The nanobody covered a mostly helical surface of the bacterial Clp protease adapter protein ClpS, where hydrophobic side chains lay among polar and charged ones, with loop residues alongside. Every structure and outcome here was computed, so the effects on binding are plausible estimates and not measurements.

Target sequence: MSAMNEQDPRHQEGVAVKERPETRKPPMYQVIMHNDDYTPMEFVVGVLQVVFNKSVPVAHEIMLSVHKGGRGMCGVFPHEVAVAKMNKVHKMARANQFPLRCSVEAT

Starting nanobody: QVQLVESGGALVQPGGSLRLSCAASGFSVSAFGMRWYRQAPGKEREWVAGMNSFVSKISYEDSVKGRFTISRDDARNTVYLQMNSLKPEDTAVYYCNVMLDDDYWGQGTQVTVSS

Computed backbone of the complex, before any changes:
Amino acid sequence: MSAMNEQDPRHQEGVAVKERPETRKPPMYQVIMHNDDYTPMEFVVGVLQVVFNKSVPVAHEIMLSVHKGGRGMCGVFPHEVAVAKMNKVHKMARANQFPLRCSVEAT
Amino acid sequence: QVQLVESGGALVQPGGSLRLSCAASGFSVSAFGMRWYRQAPGKEREWVAGMNSFVSKISYEDSVKGRFTISRDDARNTVYLQMNSLKPEDTAVYYCNVMLDDDYWGQGTQVTVSS
Repeated sequence: MSAMNEQDPRHQEGVAVKERPETRKPPMYQVIMHNDDYTPMEFVVGVLQVVFNKSVPVAHEIMLSVHKGGRGMCGVFPHEVAVAKMNKVHKMARANQFPLRCSVEAT
Repeated sequence: QVQLVESGGALVQPGGSLRLSCAASGFSVSAFGMRWYRQAPGKEREWVAGMNSFVSKISYEDSVKGRFTISRDDARNTVYLQMNSLKPEDTAVYYCNVMLDDDYWGQGTQVTVSS
């Protein structure tokens, strides 16, 4: 039996159990950067260059997406790599006293 | 990759002047705080000057105030340390530094102030 949270569709029960055909492909994750009112735009561009290897024009485009749209996609990676990049962003931001945050989301 | 390369160190007489350069790659000098340190023989590395790009704050160690000036050229992605009125006690290897997720250092450039 599951509560909605821990047994997501991951289920509960029923007479028939459906088999899922998605057993081979490893999932990829996107790293999403979120807007805040305190992190300077130049810092965001710098982080995108250092952590995600973006060129200046591409980093600037992503920064504008974060600023204007509330979020920007920084790159797509295997889970461990996505988490490591997210953690590096947070470490850089906190070392520079900014609240900048990223999240890792399934694609 | 992050890289810092210092240059401009030389042998100079007391009272002379030098300008050190720190060429940065892998990040923009305008996005992060940049600092100069120095290390004299047998001593620990000591902070000399720093600039915080976000609030345009520049600060200096007391013994160099009025003699040294830190500056930045964003187009060349380079930080400078102009050193005037040099004294023998300024003799050291000078290092450029940036804090990203950790401290990154250049290889250093030797400044020798001697008759």

Residues are numbered sequentially along each chain, not by an antibody scheme. In the starting binder's CDR1, S28 hydrogen-bonded to target Q49, and F32 rested against target F43, G46, V50 and M92. F54 in CDR2 met target P40. In CDR3, M99 touched target A95, while D101 lay against target K88 and K91, with a salt bridge to the former and a backbone hydrogen bond to the latter.

The first mutant, F54P, replaced the CDR2 ring that lay on target P40. Predicted affinity rose, and the replacement was kept. Proline touched both P40 and E42 of the target, although binder D101 no longer packed against target K88. A compact residue probably fitted this edge of the site more easily than an aromatic one.

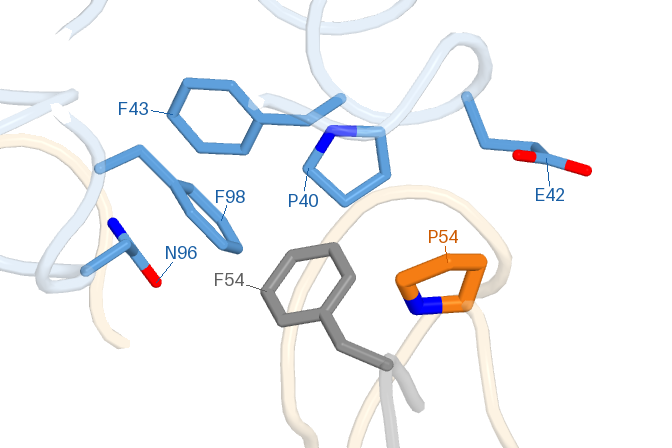
F54P near target P40, E42 and F43, with the old side chain in gray, the new one in orange and target residues in blue. Dashes in these pictures mark polar contacts in a single prediction; the text counts only contacts that most of the models share.

The next mutant combined S28Q, F32A and D101H, changing the binder's partners for target Q49, the hydrophobic patch around F43, and K91, respectively. It was expected to be a far weaker binder. No reliable bound arrangement emerged. Removing the phenyl ring could have left the patch uncovered, but the replacements could not be judged separately.

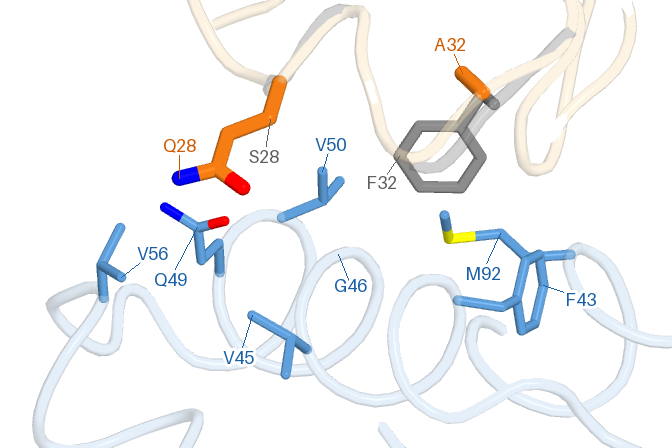
F32A and S28Q laid onto the earlier design's pose, near target F43, G46, Q49 and M92.

A31K put lysine at a CDR1 position where alanine had only grazed target E42, F43 and G46. Predicted affinity fell sharply, and the binder could not be placed with confidence. Although the nearby glutamate offered an opposite charge, there was probably too little room for a long side chain so close to the helix.

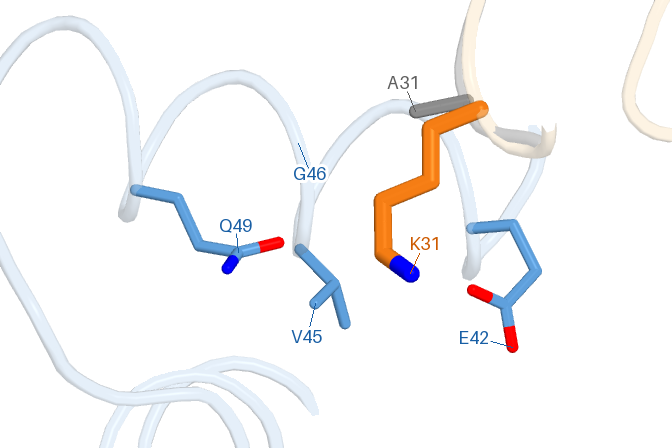
A31K beside target E42, V45, G46 and Q49.

In CDR3, M99Y exchanged the methionine resting on target A95 for tyrosine. The calculation strongly disfavored it and left the binding geometry uncertain. Methionine can bend around its neighbors, whereas a broad, rigid ring may have been unable to settle against the helix.

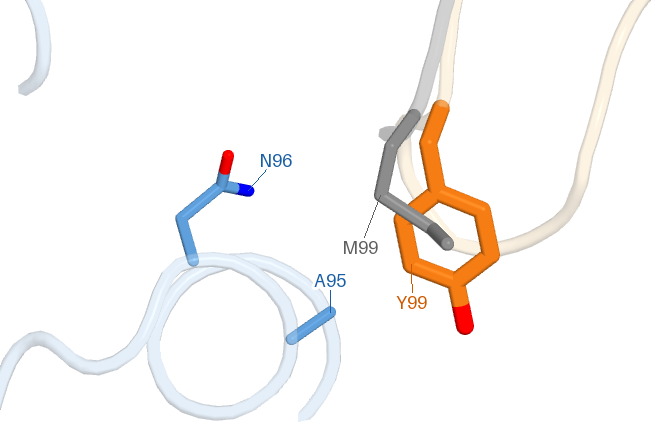
M99Y next to target A95 and N96.

D101L replaced the CDR3 aspartate beside target K91 with a hydrophobic residue of similar shape. This mutant was predicted to bind more weakly. Leucine lay against target V50 instead, as did binder V2, and binder F32 reached target V47, but S28 lost its hydrogen bond to target Q49. The added hydrophobic contact apparently did not repay the loss of that bond and of a negative charge near the target's lysines.

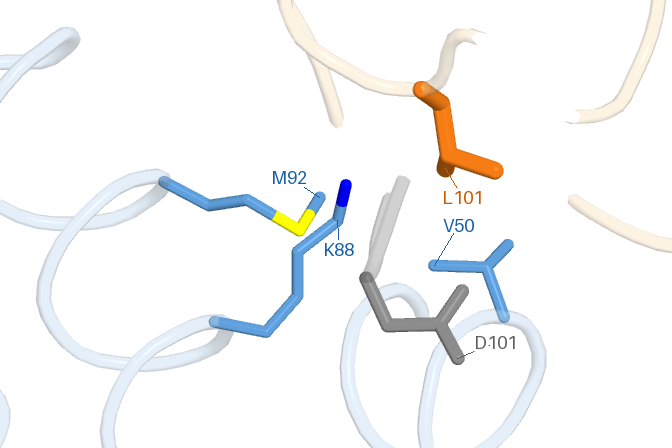
D101L with target V50, K88 and M92, the old binder laid onto the new pose.

F32P, L100F and D101Y came together. F32 had covered the hydrophobic patch and D101 had touched target K91, while L100 in CDR3 had contacted target M92 and made a backbone hydrogen bond to N96. Predicted affinity was much lower, with no dependable model of the complex. Proline might have distorted CDR1, and the added rings might have crowded CDR3.

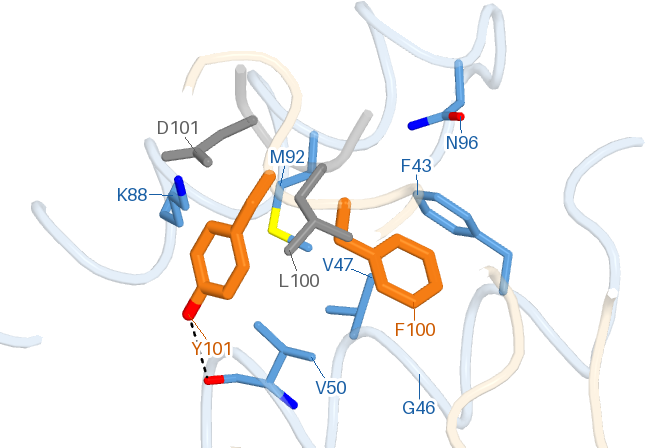
L100F and D101Y near target V50, K88, M92 and N96.

A mutant confined to CDR1 carried F27M, A31W and F32Y. F27 had brushed target V50, A31 had lain lightly against the same helix, and F32 had occupied the patch. It was predicted to bind far more weakly, and its contacts could not be assigned. Tryptophan at 31 plausibly met the same shortage of space as lysine, though tyrosine's hydroxyl could also have been costly to bury.

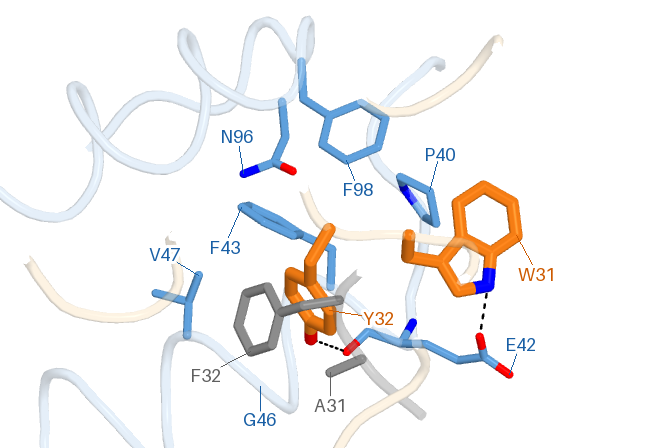
F32Y and A31W among target E42, F43, G46 and V47.

A31T, L100Y and D101W enlarged the binder residues facing target G46, M92 and K91, respectively. Predicted affinity dropped steeply. The calculation found no convincing placement even with F32 intact, which suggested that extra bulk around that ring was enough to disrupt the interface.

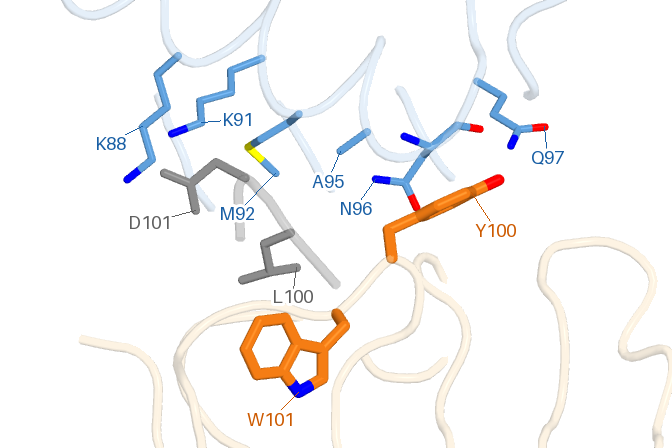
L100Y and D101W laid onto the earlier design's pose, beside target K88, K91, M92 and N96.

Another mutant joined F32K, on the hydrophobic patch, with L100F and D101N, at the contacts with target M92 and K91. It was heavily disfavored by the calculation, and its position on ClpS was unresolved. Burying a lysine's charge among nonpolar residues was a likely penalty, although the CDR3 replacements may have contributed.

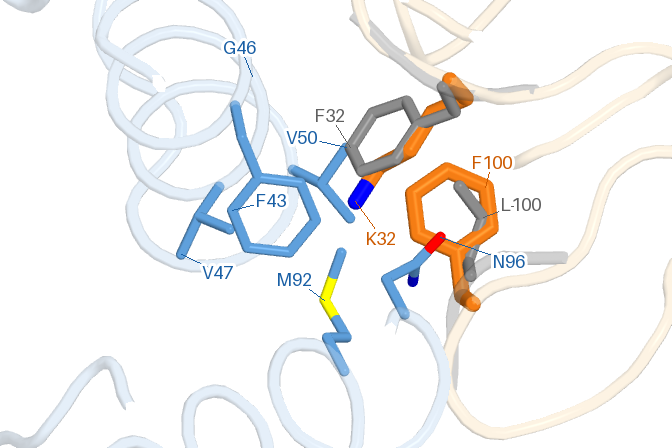
F32K and L100F laid onto the earlier design's pose, near target F43, V47, V50 and M92.

A31S, F32S and L100V altered the light contact near target E42, the ring on the patch and the leucine against target M92. The result was expected to be a much weaker binder. No trustworthy complex was obtained. Shortening both 32 and 100 presumably removed much of the nonpolar surface that had covered target M92 and its neighbors.

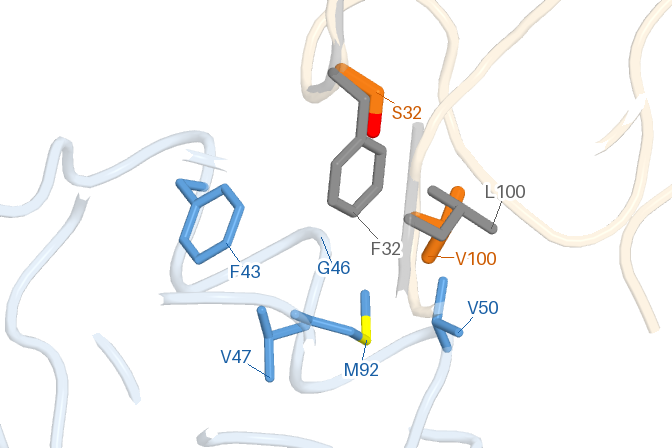
F32S and L100V laid onto the earlier design's pose, with target F43, G46, V50 and M92.

S30G, F32A and P54L changed a CDR1 serine that skimmed target E42, the phenylalanine on the patch, and the proline against target P40 and E42. Predicted affinity was far lower, and no clear binding mode emerged. Loss of the ring was again a reasonable suspect, with a looser CDR1 and a larger residue at 54 as other possibilities.

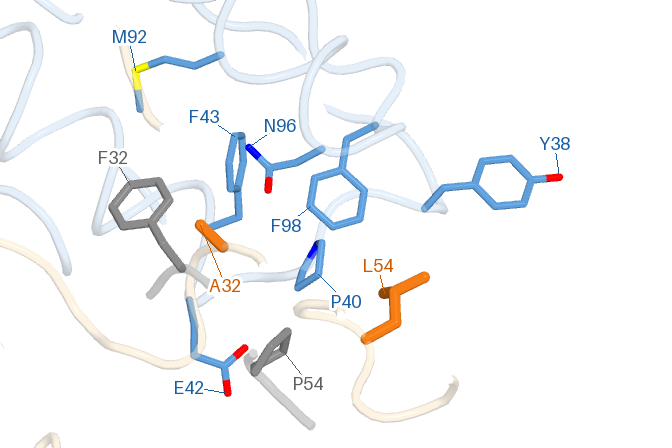
F32A and P54L near target P40, E42, F43 and M92.

P54H changed only the proline that met target P40 and E42. Predicted affinity fell. Histidine kept the contact with P40 but not E42, much like the original phenylalanine, which supported the idea that a flat aromatic ring suited this spot less well than a compact residue.

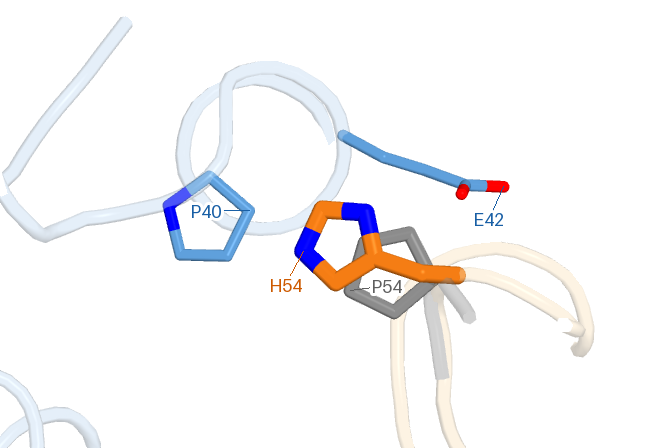
P54H beside target P40 and E42.

The best design so far, still carrying only F54P, next received A31S, V55G and M99V. A31 had grazed target E42, F43 and G46, V55 in CDR2 had no consistent target contact, and M99 had touched target A95. Predicted affinity rose greatly, and all three replacements were carried forward. S31 hydrogen-bonded to the backbone of target E42 and G46, while V99 retained A95 and added a backbone hydrogen bond to target N96. Binder P54 eased away from target P40. Short side chains may have let the loops sit close enough for these bonds, but no single replacement could be credited.

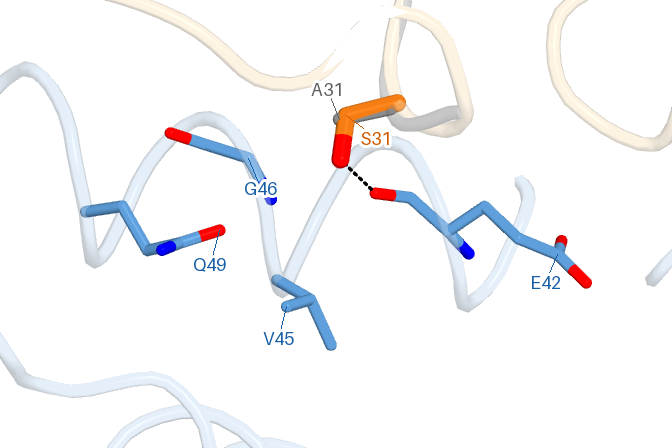
A31S with target E42, V45, G46 and Q49, the old binder laid onto the new pose.

On this new background, F32W enlarged the ring lying against target F43, G46, V50 and M92. The mutant was predicted to bind much more weakly and could not be positioned reliably. Because this replacement came alone, it suggested that aromatic character was not sufficient and that the patch had limited room.

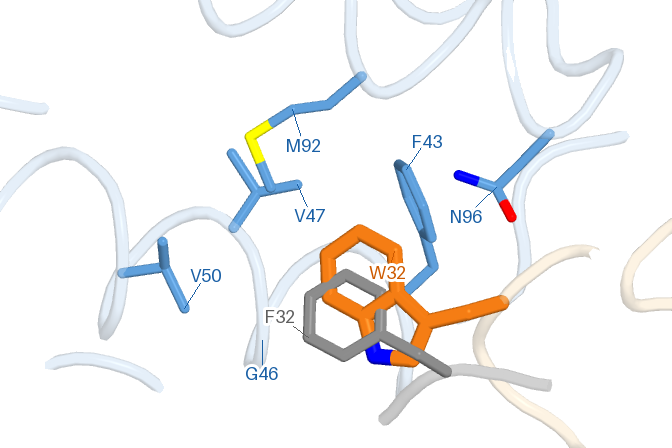
F32W among target F43, G46, V47, V50 and M92.

P54E, L100I and D101E were then combined. P54 had only skimmed target P40 and E42, L100 had made a backbone hydrogen bond to target N96, and D101 had touched target K91. The calculation strongly disfavored the combination. Yet E54 contacted P40, I100 and E101 kept their predecessors' partners, and both also reached target M92. These contacts did not explain the loss, though repulsion between binder E54 and target E42 was possible.

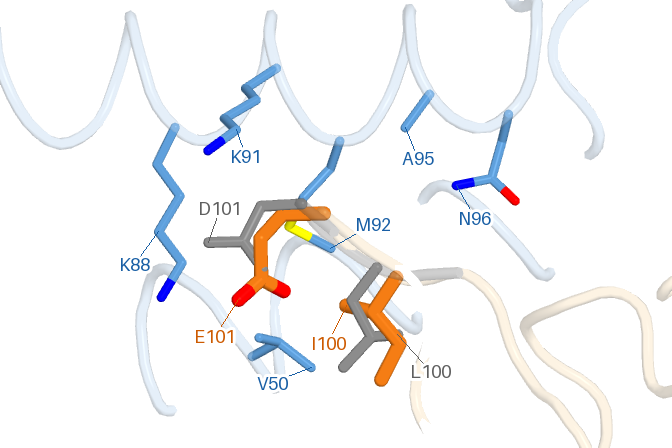
L100I and D101E near target K88, K91, M92 and N96.

In CDR1, G26S and F27W replaced residues that had brushed target V50, and F32L replaced the ring on the patch. Predicted affinity was much lower. The binder shifted, with L32 covering the patch and target V47 and making a backbone hydrogen bond to N96. S26 formed a backbone hydrogen bond to target Q49, which W27 grazed, and CDR2 reached target N96 and F98. However, S28 lost its bond to Q49, and S31 traded its bonds to the target backbone for packing against E42. The new contacts seemed a poor exchange for the earlier seating of CDR1.

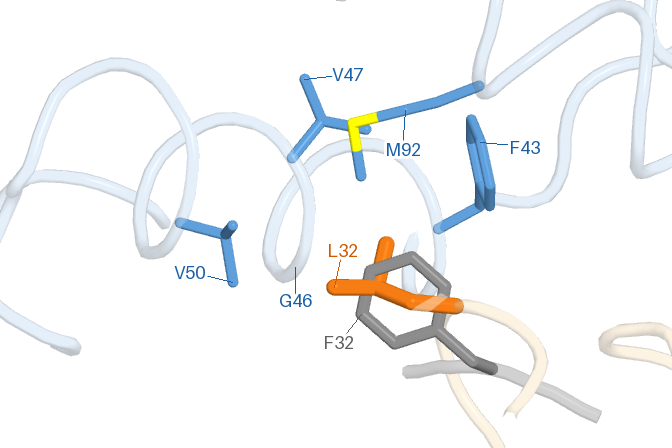
F32L against target F43, G46, V47, V50 and M92.

S28N, S31R and V99A changed residues that had hydrogen-bonded, respectively, to target Q49, the backbone of E42 and G46, and N96. A far weaker binder was expected, and the model of the complex was too uncertain to read. Arginine at 31 probably crowded the helix, as inferred for lysine, while alanine at 99 offered less surface to target A95.

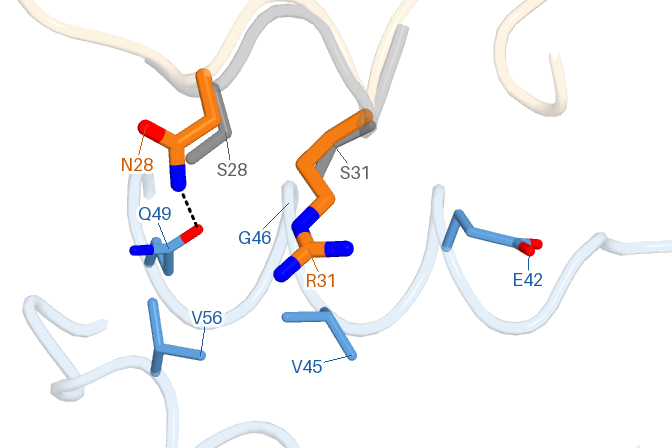
S31R and S28N beside target E42, V45, G46 and Q49.

P54F restored the starting residue where proline now made only light contact with target P40 and E42. Predicted affinity fell, even though phenylalanine packed against both. The contacts alone did not account for this, but the result agreed with the first mutant in favoring proline over the aromatic ring.

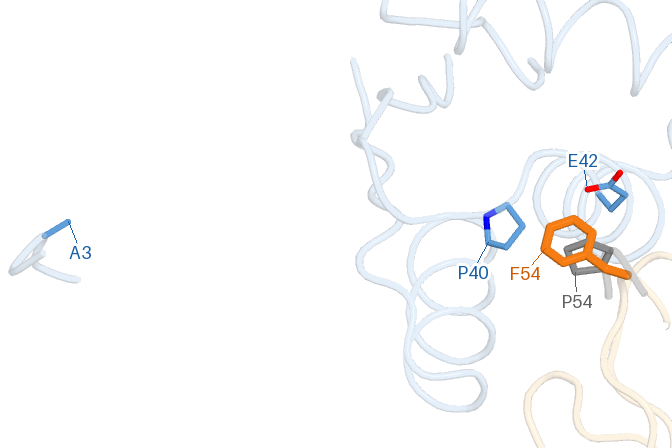
P54F near target A3, P40 and E42.

S31A, G33L and P54G removed the hydroxyl bonded to the backbone of target E42 and G46, added a side chain at a CDR1 position with no regular target contact, and replaced the proline skimming target P40 and E42. This mutant was predicted to bind more tightly and became the best design so far. A31 and G54 touched the target only lightly, but L33 made a backbone hydrogen bond to target N96 as L100 lost its own. Binder F32, S53 and L100 gained packing against target V47, F98 and M92, respectively. The loops may have settled more snugly on the hydrophobic surface, although the share of each replacement was unknown.

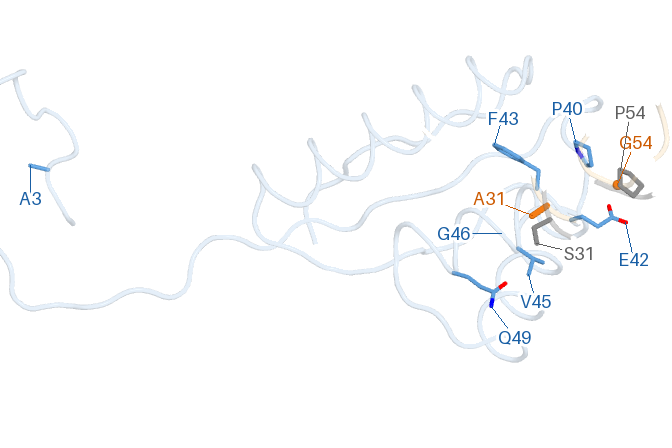
S31A and P54G near target P40, E42, F43 and G46.

That mutant was the best design overall: QVQLVESGGALVQPGGSLRLSCAASGFSVSAFLMRWYRQAPGKEREWVAGMNSGGSKISYEDSVKGRFTISRDDARNTVYLQMNSLKPEDTAVYYCNVVLDDDYWGQGTQVTVSS

It differed from the start by G33L, F54G, V55G and M99V. Its predicted affinity was far higher, and its interface was modelled with confidence.

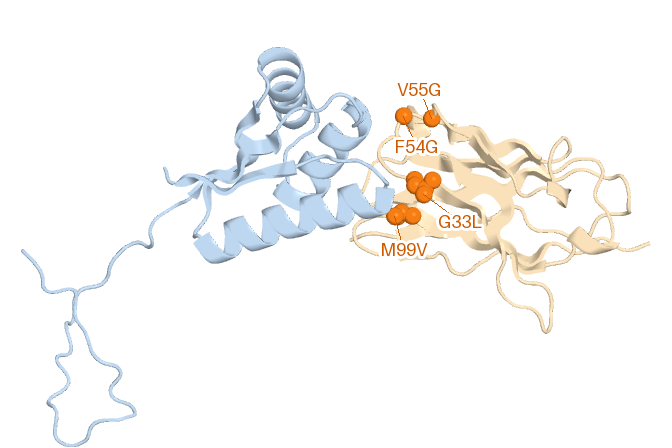
The whole final complex, with the target in pale blue, the binder in pale orange and side chains that differ from the start as orange spheres.

The predictions favored an interface built around phenylalanine at binder position 32, lying on target F43, G46, V47, V50 and M92. Every mutant that changed it fared much worse, although only tryptophan was tested alone. Around it, the best design used S28 to hydrogen-bond to target Q49, S53 to bond to the backbone of target F43 and pack against F98, L100 to cover target M92, and aspartate at 101 beside target K91. V99 rested on target A95 and N96, and both V99 and L33 made backbone hydrogen bonds to N96, though each arrived with other replacements.

Small residues were favored close to target E42: alanine or serine at binder position 31, and proline or glycine at 54. The calculations argued against long side chains at 31, aromatic rings at 54 or 99, and leucine in place of the aspartate at 101. Rings at 100 and 101 were disfavored too, but only tested in combinations. On this surface, the predictions rewarded a well-seated phenylalanine with modestly sized neighbors, and additional contacts alone did not ensure higher predicted affinity.